The surface this binder covers is mostly strand: Lys59 to Lys64, Leu67 to Ala69, Val71 and Val72, and a stretch from Lys95 to Arg103, with Glu73, Pro74, Arg99 and His100 in loops. It is rich in positive charge, with Glu73 as an acidic exception and a nonpolar patch around Leu67 and Ala69. The target is ornithine aminotransferase, possibly one domain of it, and the binder is a 71-residue helical minibinder. The structures and binding effects here are all computed, not measured, and may be mistaken.

Target sequence: MLVIKPGQHGSTFGGYPLACAVSKASLEVIQEENLAQRSFVLGEKFRTALRNIQHPMLKLVRGKGLLNAIVVEPKNGYEAWDICLKLKDKGVLCKPTHRHIIRLAPPLVITEDQLMEVTDIINSVFNEI

Starting binder sequence: QNLEELVLKVAKKYAKTEEEAIFLFYEIMYFLDEDYESDEEEYDKLYEKYKDSEELNRAYDKVLDIVMELQ

Co-folded model of the target and the binder:
């Protein structure tokens, strides 16, 4: 799933060559730990919002962190492919892995606002079918 | 090595039968590996048989948690 637009780079702090090397390594470790915690928290919010979508085609919401999937059943002439096409038209790229599974893996740097916008788009697609 | 061996081993631990373990294996592999290709006819039969099993849905979550932790 590719929704990200702006880059996510921290500010550059001035420093000396040795101090920059030590600070950069420490910052990279902190950023990795923060991203894992963010992924867990954001993923819980994402799946909660998806589970609130009440639609007969939506059977299950699965995932861990920002690696997620929904399981859909064909209904009223629609299937997973049709949902993916409607999402694409609204700027959300995803791929059905099989005829009933749609993987939804937002990038690690997605903001909460972007993520919730994705959930709103997914909800609106289900409201159209 | 590999992810398939790990997933199958863990799925066998949380499934009651070999058939249910194979179903969990396919479900987890489709989730983890976007390029995964199964025997589609076998998978479709297992899916129709087990898709509404809440017990296997709970087992799926346990298997996924373990596999992702060990990766």
């Amino acid at each position: 799933m590719l929704v990200i637009k702006p880059g996510q780079h921290g500010s550059t702090f001035g420093g000396y060559p040795l101090a920059c090397a030590v600070s950069k390594a420490s910052l990279e470790v902190i950023q990795e730990e923060n991203l894992a915690q963010r992924s867990f928290v954001l993923g819980e919010k994402f799946r909660t919002a998806l589970r609130n979508i009440q639609h007969p085609m939506l059977k299950l919401v699965r995932g861990k962190g920002l690696l997620n999937a929904i399981v859909v059943e064909p209904k009223n002439g629609y299937e997973a492919w049709d949902i993916c096409l409607k999402l694409k038209d609204k700027g959300v790229l995803c791929k059905p892995t099989h005829r009933h599974i749609i993987r939804l893996a937002p990038p690690l740097v997605i903001t909460e606002d972007q993520l919730m916008e994705v959930t709103d788009i997914i909800n609106s697609v289900f409201n159209e079918i | 090595q590999n992810l398939e061996e790990l997933v199958l081993k863990v799925a066998k631990k949380y499934a009651k039968t070999e058939e249910e373990a194979i179903f969990l294996f396919y479900e987890i592999m489709y989730f983890l590996d976007e390029d995964y290709e199964s025997d589609e006819e076998e998978y479709d039969k297992l899916y129709e048989k087990y898709k509404d099993s809440e017990e296997l849905n709970r087992a799926y979550d346990k298997v996924l948690d373990i596999v992702m932790e060990l990766q």

In the starting model, the binder's helix 2 lies over Arg62, the nonpolar patch and Thr97, helix 3 over His98 and His100, and helix 4 over Leu60, Arg62 and Lys64. This start is the first working design; a mutant replaces it only if it is predicted to bind better.

State whether changing tyrosine 30 to histidine, on helix 2, is favourable or unfavourable for binding.

Neither; it looks neutral in the prediction, and the working design stays as it was. Tyr30 packs against the target's Thr97 and His98. His30 keeps only the His98 packing but adds a hydrogen bond to that residue. Perhaps the new polar contact roughly pays for the lost packing.

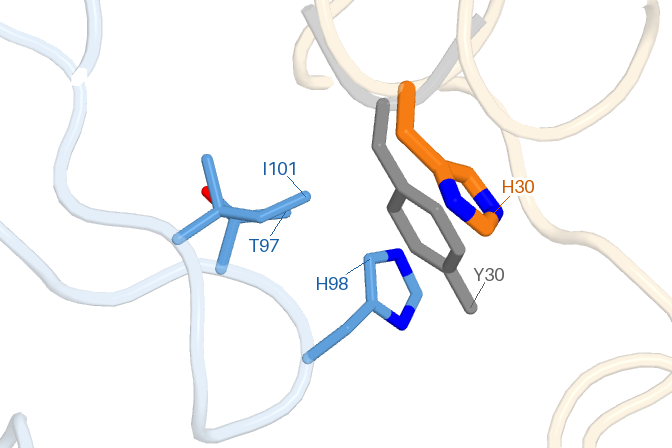
Tyrosine 30 to histidine, with the old side chain in gray, the new one in orange and the target's Thr97, His98 and Ile101 in blue. These views use one predicted model apiece and draw its polar contacts as dashes; some don't hold up in repeat predictions, and the text doesn't count them.

Does the double mutant with glutamate 27 to aspartate (helix 2) and tyrosine 43 to phenylalanine (helix 3) give this binder better affinity for the target than the working design has?

No, about equal affinity is predicted, so neither substitution is kept. Asp27 holds the salt bridge that Glu27 makes with the target's Arg62, as its unchanged charge would suggest. Tyr43 packs on His98 and His100 and hydrogen-bonds to His100; Phe43, lacking the hydroxyl, loses that bond and packs on His98 and Ile101 instead.

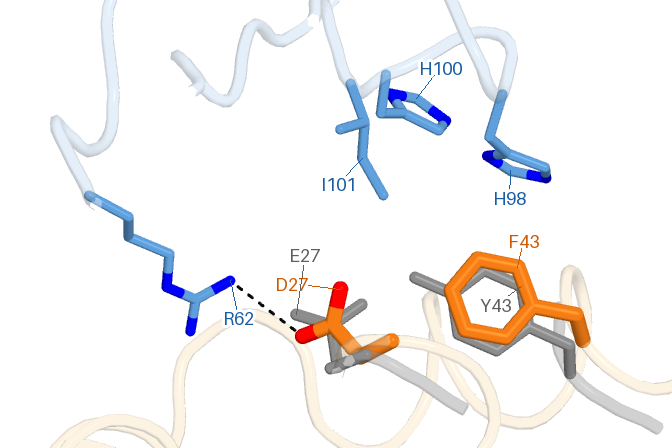
Glutamate 27 to aspartate and tyrosine 43 to phenylalanine, with the target's Arg62, His98, His100 and Ile101.

Would one anticipate a mutant with tyrosine 30 to histidine, glutamate 34 to proline and tyrosine 43 to histidine to bind the target less well than the working design?

No; one would anticipate better binding, and all three substitutions enter the working design. His30 now packs on Thr97, His98 and Ile101, and its side chain hydrogen-bonds to the backbone of Thr97. In the loop after helix 2, Pro34 gives up Glu34's salt bridge with Arg103 but still packs there, and its backbone bonds to Lys95. His43 keeps the packing on His98 and His100, with its hydrogen bond now to His98. Histidine 30 alone looks neutral, so the gain depends on the other substitutions or on the combination; nothing here separates them.

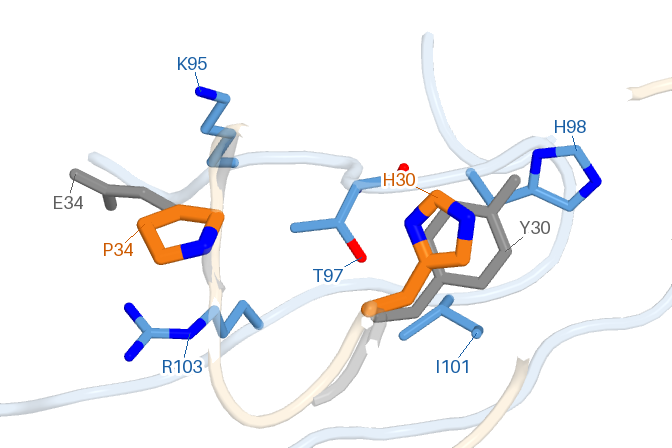
Tyrosine 30 to histidine and glutamate 34 to proline, the old binder laid onto the new pose, with the target's Lys95, Thr97, His98, Ile101 and Arg103.

Could you give me your best estimate of whether phenylalanine 31 to glutamine (helix 2) together with asparagine 57 to tyrosine (helix 4) strengthens, weakens or preserves binding to the target?

Weakens, by this estimate, and both are dropped. Phe31 packs on Gly63, Leu67, Asn68 and Ala69; Gln31 packs only on Ala69, though it bonds to the backbone of Leu67. Tyr57 packs on Leu60 but loses Asn57's hydrogen bond to Arg62. A polar side chain probably suits the nonpolar patch poorly, but the pair cannot show which substitution does the harm.

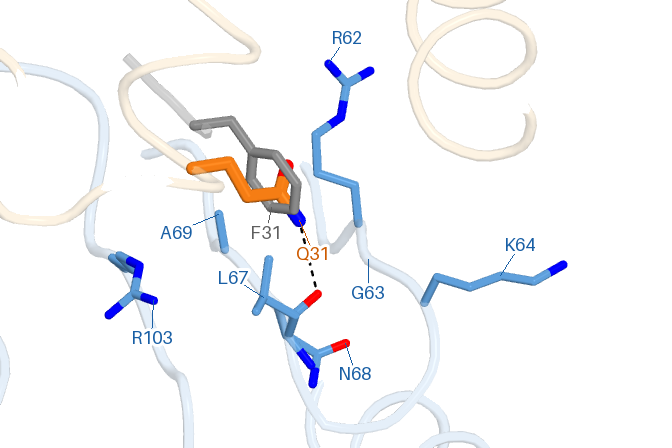
Phenylalanine 31 to glutamine, with the target's Arg62, Gly63, Lys64, Leu67, Asn68, Ala69 and Arg103.

Tell me if phenylalanine 25 to methionine, on helix 2, compromises binding.

It doesn't; it is predicted to strengthen it, and Met25 joins the working design. Neither side chain has a steady contact with the target. Elsewhere Asn57 regains packing on Leu60 while Lys51 loses packing on Lys59, small shifts that do not explain the gain.

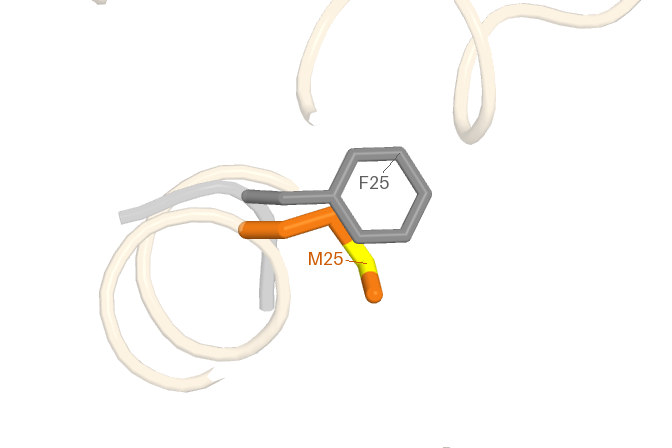
Phenylalanine 25 to methionine, with no target residue close enough to be drawn.

Might the mutant with histidine 30 to arginine and proline 34 to arginine be expected to bind the target more poorly?

Yes, much poorer binding is expected, and the working design keeps His30 and Pro34. Arg30 retains the packing on Thr97, His98 and Ile101 and the bond to the backbone of Thr97. Arg34 still packs on Arg103, but its positive charge now sits close to both Lys95 and Arg103. That repulsion is a likely contributor, though the two substitutions are not tested apart.

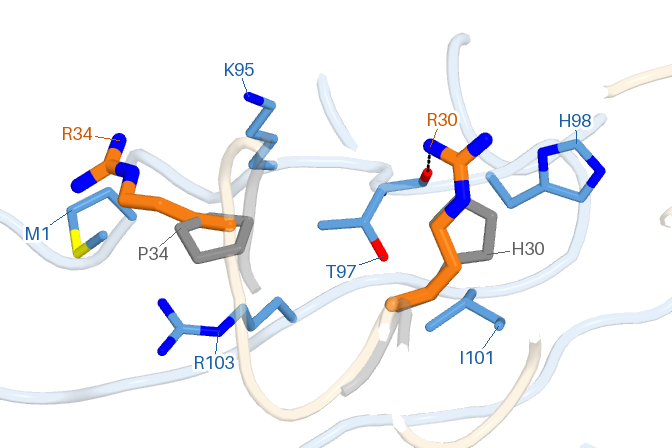
Histidine 30 to arginine and proline 34 to arginine, with the target's Met1, Lys95, Thr97, His98, Ile101 and Arg103.

State whether aspartate 35 to leucine, in the loop after helix 2, is favourable or unfavourable for binding.

Unfavourable, and by a large predicted margin, so Asp35 stays. Asp35 forms a salt bridge with the target's Lys95, whereas Leu35 makes only slight contact with that residue. Leucine has no charge to offer a lysine, which probably accounts for much of the loss.

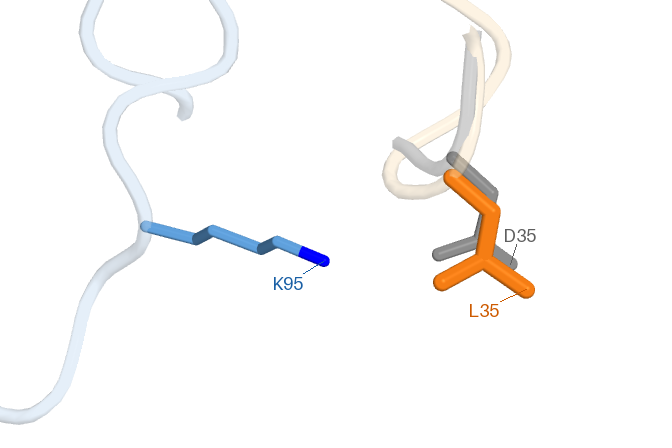
Aspartate 35 to leucine, with the target's Lys95.

Does histidine 43 to leucine, on helix 3, give the binder better affinity for the target than the working design has?

No, about equal affinity is predicted, and His43 remains. Leu43 loses the hydrogen bond to His98 but still packs on His98 and His100. The packing may matter more here than the bond.

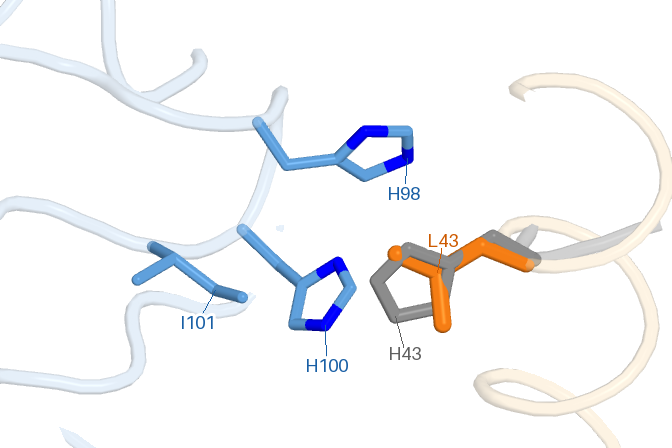
Histidine 43 to leucine, with the target's His98, His100 and Ile101.

Would one anticipate the mutant with phenylalanine 31 to leucine, on helix 2, to bind the target less well than the working design?

No; better binding is anticipated, and Leu31 is carried forward. It keeps Phe31's packing on Leu67, Asn68 and Ala69 and the backbone hydrogen bond to Arg103, giving up only the contact with Gly63, which the binder's Leu64 now fills. Glu27 also regains its salt bridge with Arg62. A smaller nonpolar side chain seems to suit this patch well.

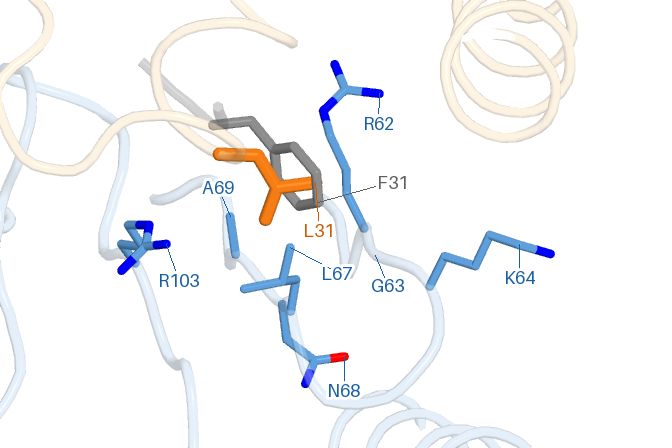
Phenylalanine 31 to leucine, with the target's Arg62, Gly63, Lys64, Leu67, Asn68, Ala69 and Arg103.

Could you give me your best estimate of whether phenylalanine 23 to tyrosine, on helix 2, strengthens, weakens or preserves binding?

Preserves it, by this estimate, and Phe23 is retained. Phe23 has no steady contact with the target, and Tyr23 gains only a marginal one with Arg62. So slight a change at the interface fits a neutral result.

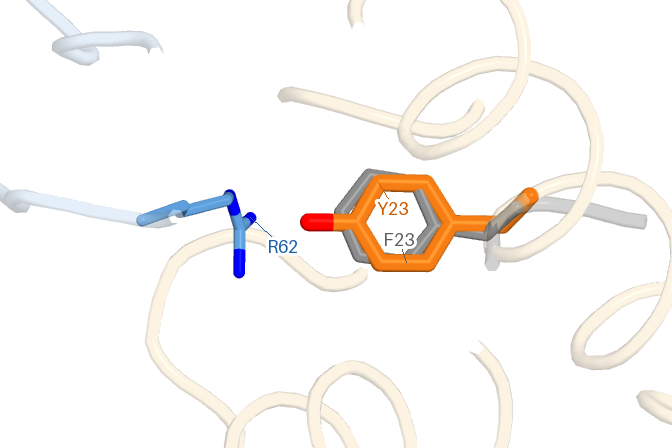
Phenylalanine 23 to tyrosine, with the target's Arg62.

Tell me if glutamate 27 to glutamine combined with histidine 30 to aspartate, both on helix 2, compromises binding.

Yes, binding is predicted to be badly compromised, and neither substitution is kept. Gln27 has no charge, so the salt bridge with Arg62 goes, as does the hydrogen bond to His100. Asp30 keeps packing on Thr97 and Ile101 but loses His98 and its side-chain bonds to Thr97. Either loss could matter, and this mutant alone cannot divide the blame.

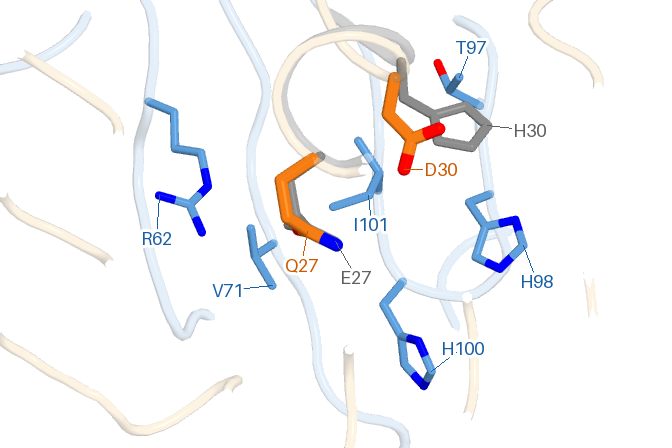
Glutamate 27 to glutamine and histidine 30 to aspartate, with the target's Arg62, Val71, Thr97, His98, His100 and Ile101.

Might the mutant with asparagine 2 to serine, near the start of the chain, and lysine 45 to arginine, on helix 3, be expected to bind the target more poorly?

No; it should bind better, by prediction, and both substitutions are adopted. None of the side chains involved, old or new, has a steady contact with the target. Tyr47 regains packing on Glu73, while His30 loses a hydrogen bond to Thr97. These contacts do not account for the gain, nor can it be assigned to one substitution.

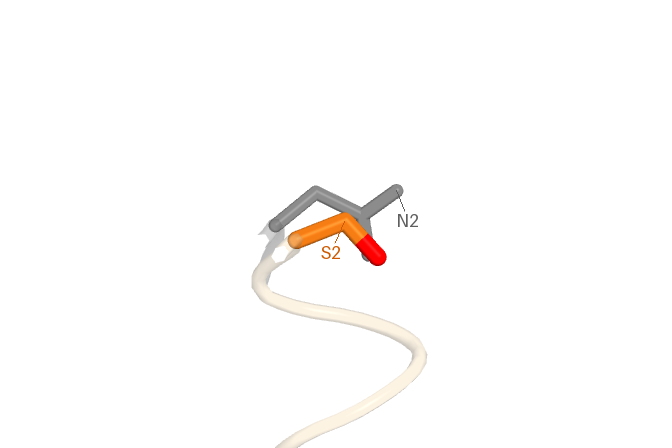
Asparagine 2 to serine, with no target residue close enough to be drawn.

State whether tyrosine 47 to aspartate, on helix 3, is favourable or unfavourable for binding.

Unfavourable, according to the prediction, so Tyr47 stays. Tyr47 packs on Val71, Glu73 and His100 and hydrogen-bonds to Glu73. Asp47 gains hydrogen bonds to His98 and His100, but packs only on His100. The small acidic side chain probably cannot replace the broad packing of the tyrosine ring.

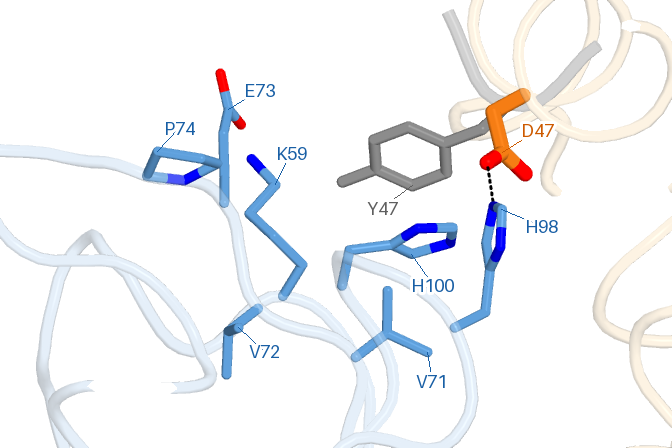
Tyrosine 47 to aspartate, with the target's Lys59, Val71, Val72, Glu73, Pro74, His98 and His100.

Does histidine 30 to aspartate, made by itself, give better affinity for the target than the working design has?

No, much poorer affinity is predicted, and His30 is kept. Asp30 still packs on Thr97 and Ile101 but loses the packing on His98 and the hydrogen bond to the backbone of Thr97. Aspartate is probably too small to replace the histidine ring here. This substitution is enough for a large predicted loss without any change at Glu27, so the effect of Gln27 remains unknown.

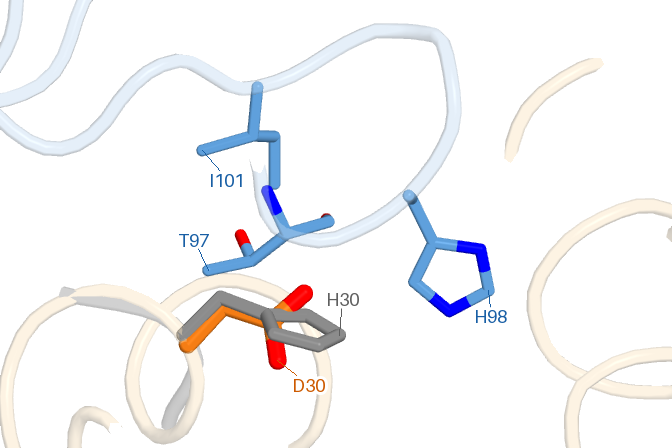
Histidine 30 to aspartate, with the target's Thr97, His98 and Ile101.

Would one anticipate the mutant with tyrosine 60 to arginine, on helix 4, to bind the target less well than the working design?

Yes, far weaker binding is anticipated, and Tyr60 remains. Tyr60 packs on the target's Arg62. For the arginine mutant the model settles on no trustworthy placement, so its contacts cannot be read. Bringing a positive charge towards Arg62 is a plausible cause.

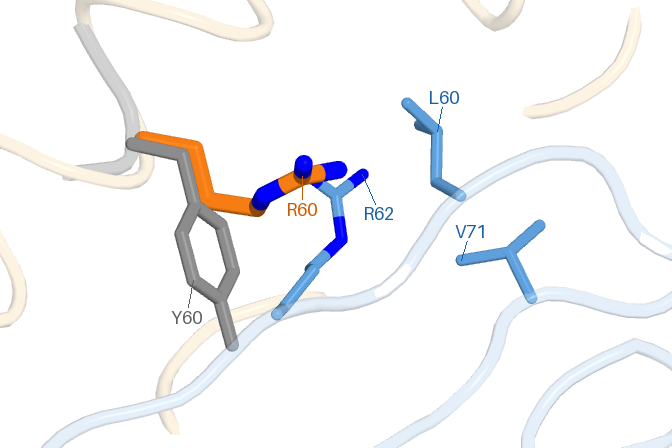
Tyrosine 60 to arginine, the variant laid onto the earlier design's pose, with the target's Leu60, Arg62 and Val71.

Could you give me your best estimate of whether proline 34 to aspartate, in the loop after helix 2, strengthens, weakens or preserves binding?

Weakens, by this estimate, and Pro34 stays. Asp34 keeps the backbone hydrogen bond to Lys95 and the packing on Arg103, and adds packing on Pro6. The contacts therefore do not explain the loss; the loss of proline's rigidity is one possibility.

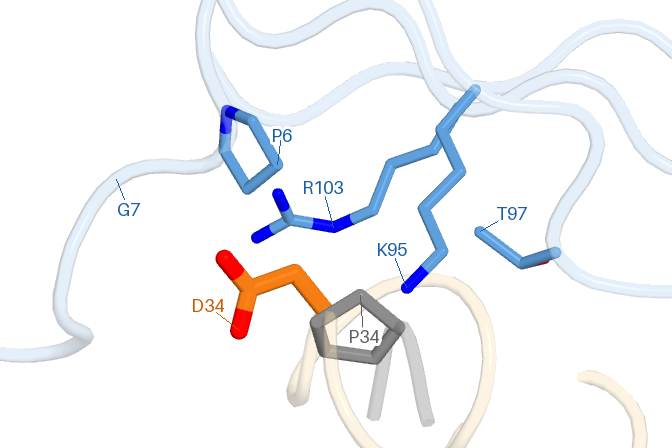
Proline 34 to aspartate, with the target's Pro6, Gly7, Lys95, Thr97 and Arg103.

The best design overall is therefore the working design as it now stands, with Ser2, Met25, His30, Leu31, Pro34, His43 and Arg45. It is predicted to bind far better than the start.

Final binder sequence: QSLEELVLKVAKKYAKTEEEAIFLMYEIMHLLDPDYESDEEEHDRLYEKYKDSEELNRAYDKVLDIVMELQ

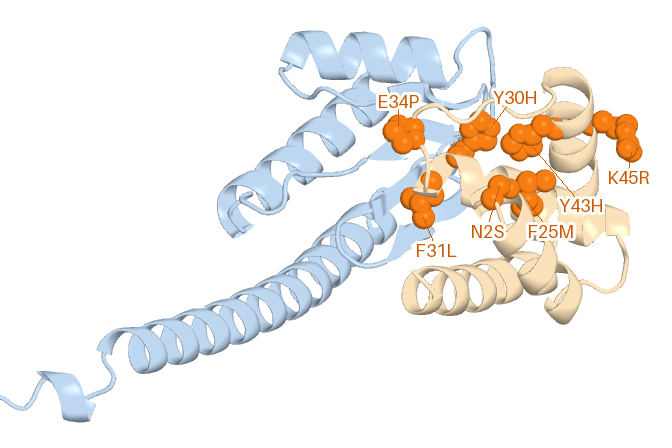
The whole final complex, with the target in pale blue, the binder in pale orange and the side chains that differ from the start as orange spheres.

What, then, does this target want from a binder? The predictions favor acidic side chains opposite its positive residues. Asp35 facing Lys95 is the clearest case. An acid at position 27 can pair with Arg62, and aspartate appears to serve as well as glutamate; glutamine is tested only alongside a harmful partner. Added positive charge is best avoided near Arg62, Lys95 and Arg103.

Acid is not welcome everywhere, however. Position 30 favors a ring that reaches Thr97 and His98, and aspartate there is costly. Position 47 favors tyrosine over aspartate, to cover Val71, Glu73 and His100. Position 34 favors proline over aspartate, for reasons the contacts leave open.

Position 31 calls for a nonpolar side chain against Leu67 and Ala69, with leucine ahead of phenylalanine; glutamine looks unpromising, though it is tested only in a pair. Position 60 favors tyrosine over arginine. Position 43 is forgiving, provided the side chain still packs on His98. Finally, the gains that come with changes at positions 2, 25 and 45 are a reminder that residues away from the interface can matter, even when the contacts do not say why.